The target was a GFA family protein from Cyanophyceae.

Target sequence: MKKTYRGSCHCGAVRYEVDLDLSQGTLKCNCSICTKTRAWLTTVQEDAFRLLSGYADLTEYQFNTKTIHHLFCKHCGVRSFGWGEDSESGRFYAIHISCLDDVLLDDLINAPIGYVDGRQDNWKISPIAIQHL

Starting antibody Fv, numbered sequentially along each chain: VH: QITLKESGPTLVKPTQTLTLTCTFSGFSLSDKHVNVSWIRQPPGKALEWLALIRWNDEKTNNPSLKSRLTVTKDTSKNQVVLTMTNMDPVDTATYYCARNGDFDYFAYWGQGTLVTVSS VL: DIQMTQSPSSLSTSVGDRVTITCRASQGIYYQLAWYQQKPGKAPKLLIYEASKLQSGVASRFSGSGSGTDFTFTISSLQPEDVATYFCQQNAGYPWTFGQGTKLEIK

Co-folded model of the target and the binder:
């Protein structure tokens, strides 16, 4: 069931709301930045995401094709969300599940997790090893 | 009803330190997401943002004034205090405290207090 | 610092007219822009936030649009009580900065 969640960085300077249904799936990826940050995320379209505060407290990092905007709190370093653009569907937001503040433990435990092999740029195939993700 | 009220001296001599207090009613500074800024407006001129103190005590000062500004919060008194050192006649302005709404925009303002700096 | 430039600096028009005020940022600020109304001797009043969203309790004749660097504030039908100075303000980067203002009068 779709719910509105509140998310934040660790220090609380960056705060947002997001409408999502965790039962529809989440994602873990083995690409270089996701490995270093242990990313666990889901994506939503622009109309489901509302930044409440802290736009000026974000610093942006892009690499490779520079199509994804990785956003970190300037104060505590937490990457609580990011965004990108798809040529057909427009702007989407990547929501880091661990940064949702009001999610029930059972909803986290039961959320489906898809594993993708972003290291080999092969988004349709699960990586061989997932125990470390 | 949410209100903010600035208090402090209205006349200060050059080189003195200004201390202004913002007192809040209708809500508590211990509320999770309350953020407060100080903003000033010289007579007939644009508003100038001075400083921000967030609910988690993160502080940001306007870089042009940062060495002169200190913002502190006393949740037990429901107050935020601005201290501004080495006052100069160019600092003559109406000083406001303001609270953000759900976003980093100033939805609630005090009435303002005019501070005149002259010898 | 992000500079906010408003146009025009003053405007005199008639009750019922459409009023348009523009604000340009010196660099991209996405939608991180607000519009305020200030009457003499009073604190500013928030009208529009996030470029286009109407603050609770604000009349529907006020609206905002734009993104990036170019923003527009509109009063669809000027009322006598709308005589004031109007400011834009960005919160995309510190220091947060305001436009110089547009003084609106009725001729």

All structures and effects described here were predicted, and none rests on a measurement.

The first mutant carried light-chain Q32V, at a CDR-L1 glutamine that rested against target Y55. Checked in silico, it looked like a downgrade, and the starting design was retained. No reliable binding pose emerged, so contacts could not explain the result, although a short, branched valine may have been unable to reach the tyrosine.

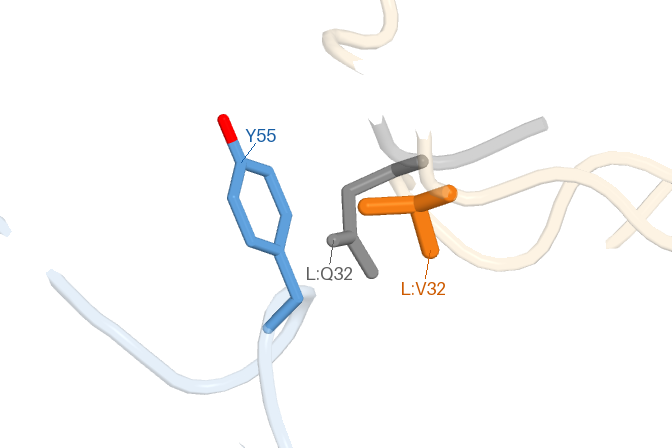
Light-chain Q32V is shown beside target Y55, with the old side chain in gray, the new one in orange and the target in blue. Each close-up shows one of several predicted models, with close polar atoms joined by dashes; the text follows the consensus of the predictions, so the two can differ.

Light-chain Q32Y replaced the same glutamine, next to target Y55, with an aromatic residue. Its predicted effect on binding was neutral, and the glutamine stayed. The tyrosine touched target L51 as well as Y55, and heavy-chain F103 gained a backbone hydrogen bond with target L52. However, light-chain Y30 lost its hydrogen bond to target Y93, which may have offset these gains.

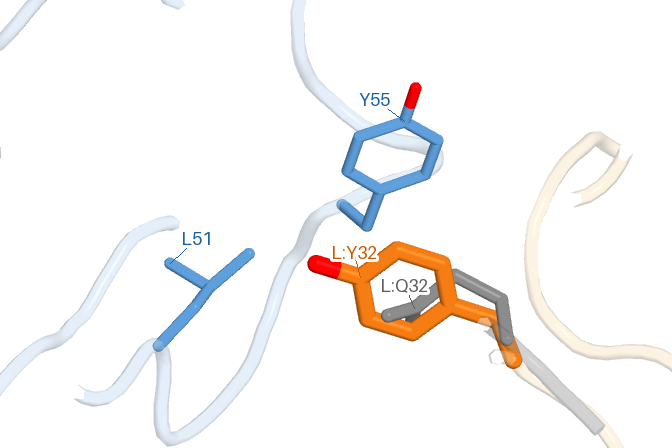
Light-chain Q32Y is shown with target L51 and Y55.

Heavy-chain F103Y added a hydroxyl to the CDR-H3 ring that lay against target L52. Introducing it raised the predicted affinity, and this mutant became the best design so far. The tyrosine met the same leucine, so the contacts offered no clear explanation. A more polar ring tip may have suited a partly exposed position.

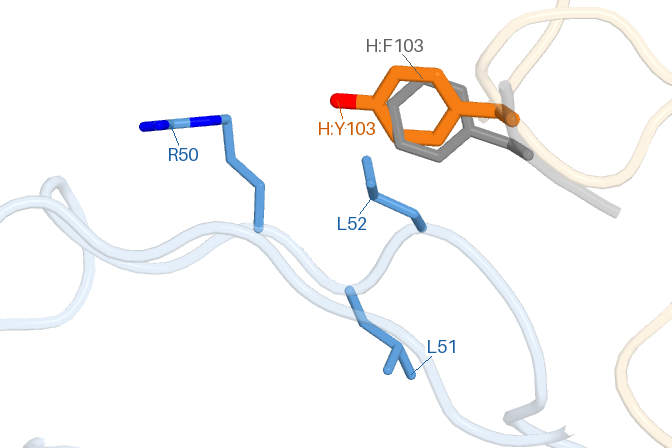
Heavy-chain F103Y is shown with target R50, L51 and L52.

Next came heavy-chain E58I, at a CDR-H2 glutamate that contacted target H75 and formed a hydrogen bond with it. The mutation improved modelled binding and was carried forward. Isoleucine gave up the hydrogen bond but touched both target C11 and H75, suggesting that nonpolar contact was worth more here than a charged hydrogen-bonding group.

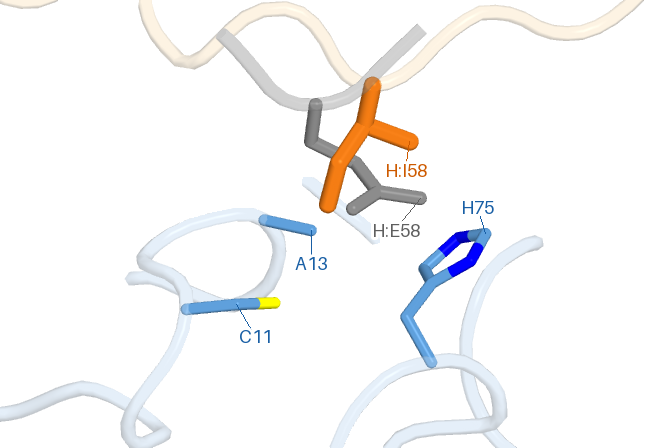
Heavy-chain E58I is shown with target C11, A13 and H75.

Heavy-chain R54K and light-chain Y30E were made together. The CDR-H2 arginine had touched target A13 and formed a salt bridge with target D57, while the CDR-L1 tyrosine had hydrogen-bonded to target E46 and Y93 and leaned on target Y55 and R91. Evaluated computationally, the pair looked like an upgrade, and both mutations were kept. Lysine preserved the arginine's contacts, and glutamate stayed against target Y55 while trading the hydrogen bonds for a salt bridge with target R91. That charge pairing plausibly helped, but neither mutation was tested alone.

Elsewhere, heavy-chain D104 gained hydrogen bonds to target S53 and the L52 backbone. Heavy-chain Y103 lost its backbone bond to target L52, heavy-chain D102 its salt bridge with target R15, and heavy-chain I58 its contact with target C11.

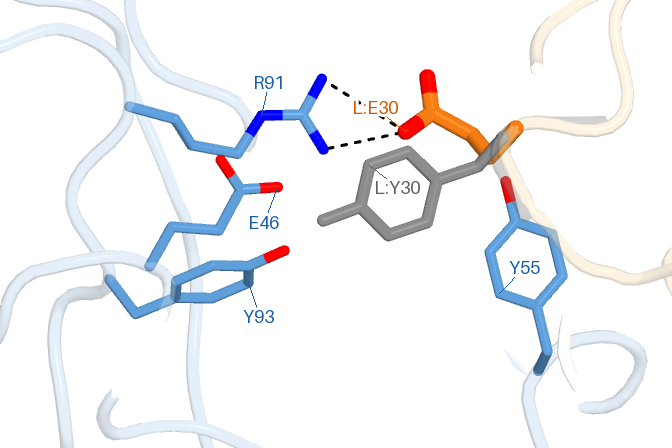
Light-chain Y30E is shown with target E46, Y55, R91 and Y93.

Heavy-chain D104Y altered the CDR-H3 aspartate that sat against target S53 and hydrogen-bonded to it and to the backbones of target L52 and G54. The computed effect on binding was strongly negative, and the aspartate was retained. The mutant could not be placed on the target with confidence. A bulky ring probably did not fit where a small polar residue had made several close hydrogen bonds.

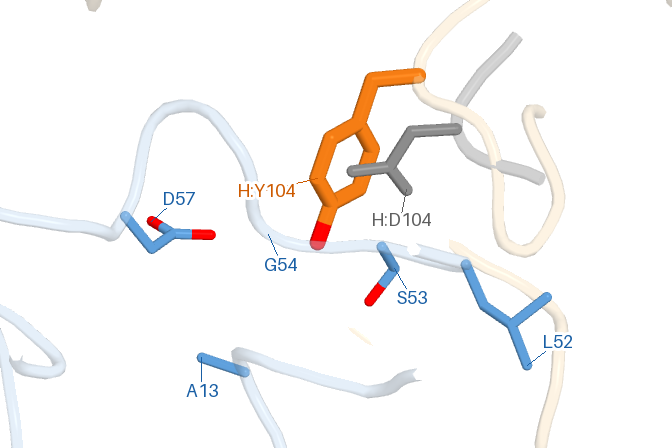
Heavy-chain D104Y is shown with target A13, L52, S53, G54 and D57.

Heavy-chain K54H and Y103W changed the lysine that met target A13 and D57 and the tyrosine that lay on target L51 and L52. Introducing them lowered the expected affinity relative to the best design so far, and neither was kept. Histidine only grazed the lysine's partners and made no salt bridge. Tryptophan lay against target R50 and took over the backbone bond to target L52 from heavy-chain D104. Heavy-chain D102 gained contacts with target R15 and L52, as did heavy-chain I58 with target C11. Losing the salt bridge to target D57 may have outweighed these additions, though the two mutations were not separated.

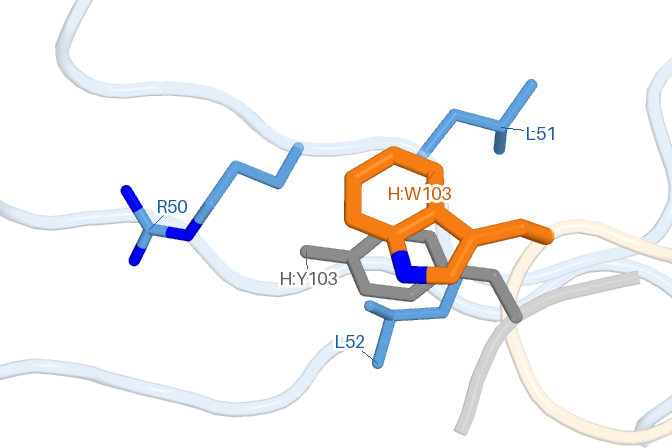
Heavy-chain Y103W is shown with target R50, L51 and L52.

Heavy-chain N56L was considered next, at a CDR-H2 asparagine hydrogen-bonded to the backbone of target C11. It worsened predicted binding and was set aside. Leucine touched that cysteine, but its side chain could not form the bond. Heavy-chain H33 and K54 gained hydrogen bonds to target R15 and A13, respectively, and heavy-chain I58 reached target C11, yet these apparently did not compensate for the missing amide.

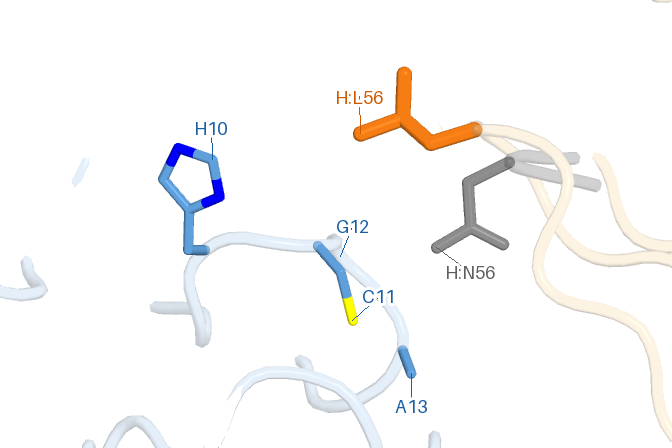
Heavy-chain N56L is shown with target H10, C11, G12 and A13.

Heavy-chain I58L exchanged the isoleucine against target H75 for its isomer. In silico, the change looked like a tie, so isoleucine remained. Leucine kept the histidine contact, and heavy-chain H33 gained a hydrogen bond to target R15. The site seemed to accept either aliphatic shape.

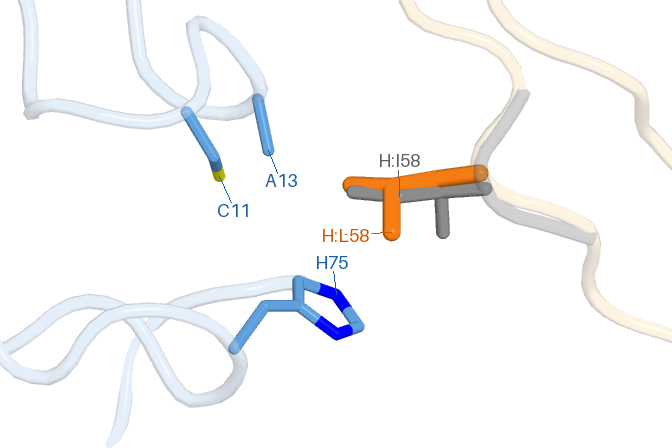
Heavy-chain I58L is shown with target C11, A13 and H75.

Light-chain G93K placed a long, charged side chain at a CDR-L3 position that only brushed target A56. The modelled effect was neutral, and the mutation was not adopted. Lysine made equally little contact, probably because it extended into solvent. The hydrogen bond from heavy-chain H33 to target R15 appeared again without evident benefit.

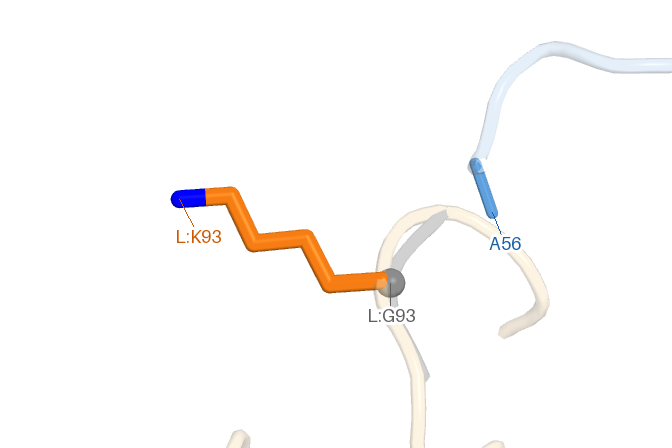
Light-chain G93K is shown with target A56.

Light-chain E30Y and A92V changed CDR-L1 and CDR-L3 residues that both touched target Y55, the glutamate also pairing with target R91. Introducing them reduced the computed affinity, leaving the best design so far unchanged. Tyrosine contacted target Y55, W83 and R91 without a salt bridge, while valine kept the Y55 contact and added a backbone hydrogen bond with target A56. A preference for glutamate would fit both this mutant and the earlier one containing light-chain Y30E, but a cost from valine could not be excluded.

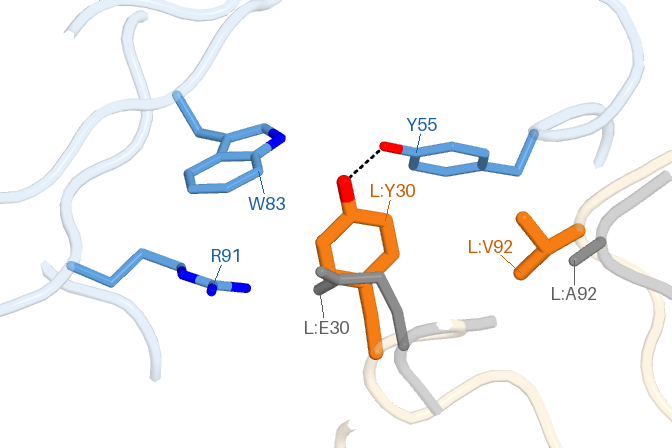
Light-chain E30Y and A92V are shown with target Y55, W83 and R91.

A further mutant, heavy-chain I58P, replaced the isoleucine beside target H75 with proline. It weakened binding in the prediction and was dropped. Proline touched target C11 and H75, heavy-chain K54 gained hydrogen bonds to target S53 and the A13 backbone, and heavy-chain N56 settled against target C11. These added contacts did not explain the decline, which may have reflected proline's constraint on the backbone.

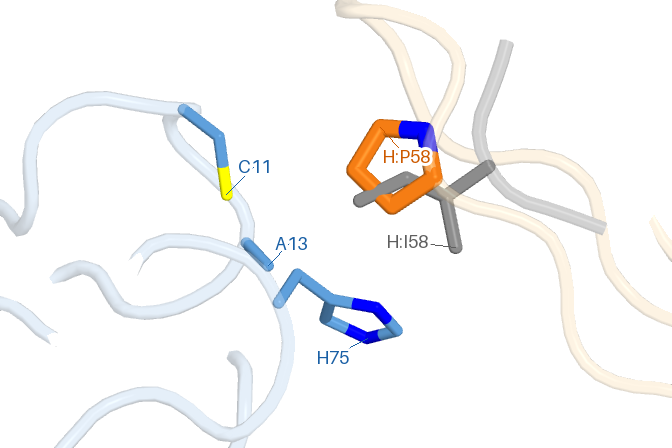
Heavy-chain I58P is shown with target C11, A13 and H75.

Light-chain G93H and Y94A altered neighbours in CDR-L3. The glycine had scarcely reached target A56, whereas the tyrosine had covered target A56 and D57 and hydrogen-bonded to the latter. Checked in silico, the pair looked like a large downgrade and was discarded. Both new residues made only marginal contact with target A56. Because light-chain position 93 had tolerated lysine, loss of the tyrosine was the likelier cause, although this was not isolated.

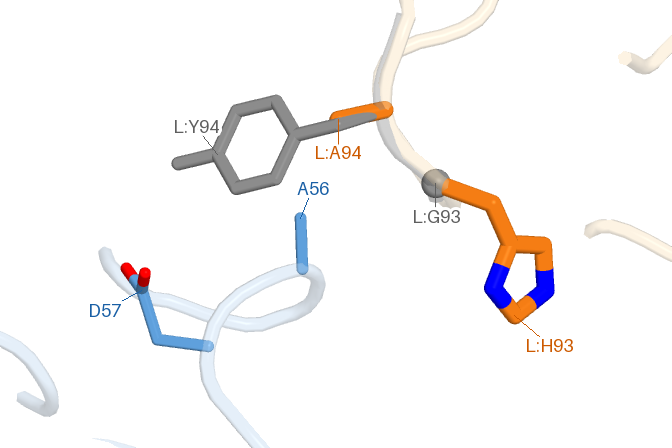
Light-chain Y94A and G93H are shown with target A56 and D57.

Heavy-chain Y103G was combined with light-chain Y31D. The first tyrosine had lain on target L51 and L52, and the second, in CDR-L1, had just skimmed target E46. Their joint predicted effect was negative, and neither was carried forward. Glycine hardly reached target L52, aspartate found no stable partner, and heavy-chain D104 lost its backbone bond to target L52. Lost packing and a looser CDR-H3 were plausible causes, though the light-chain mutation may have contributed.

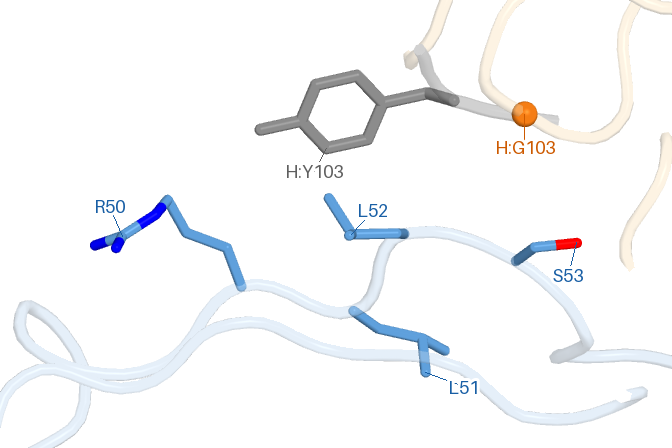
Heavy-chain Y103G is shown with target R50, L51, L52 and S53.

The best design overall carried heavy-chain R54K, E58I and F103Y with light-chain Y30E. It was predicted to bind far better than the starting design, and its interface was modelled with confidence.

Final sequence: VH: QITLKESGPTLVKPTQTLTLTCTFSGFSLSDKHVNVSWIRQPPGKALEWLALIKWNDIKTNNPSLKSRLTVTKDTSKNQVVLTMTNMDPVDTATYYCARNGDYDYFAYWGQGTLVTVSS VL: DIQMTQSPSSLSTSVGDRVTITCRASQGIEYQLAWYQQKPGKAPKLLIYEASKLQSGVASRFSGSGSGTDFTFTISSLQPEDVATYFCQQNAGYPWTFGQGTKLEIK

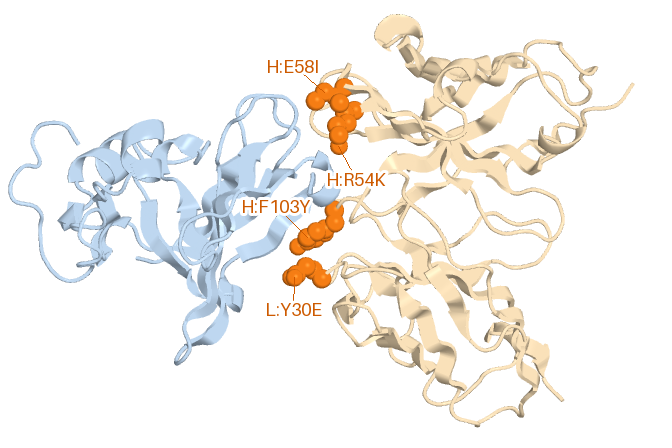
The final complex is shown with the target in pale blue, the binder in pale orange and the side chains that differ from the start as orange spheres.

Overall, the predictions favored a binder that held the target stretch from L51 to D57 with both aromatic and small polar residues. These were tyrosine at heavy-chain 103 over target L51 and L52, aspartate at heavy-chain 104 along target L52 to G54, and tyrosine at light-chain 94 on target A56 and D57, with light-chain Q32 and A92 against target Y55. Paired mutations suggested a preference for complementary charges, namely heavy-chain K54 opposite target D57 and light-chain E30 opposite target R91. Near target C11 and H75, the models favored a hydrogen-bonding asparagine at heavy-chain 56 and isoleucine or leucine at heavy-chain 58. They disfavored a bulky ring at heavy-chain 104, leucine at heavy-chain 56, proline at heavy-chain 58, valine at light-chain 32 and, probably, removal of either interface tyrosine's ring.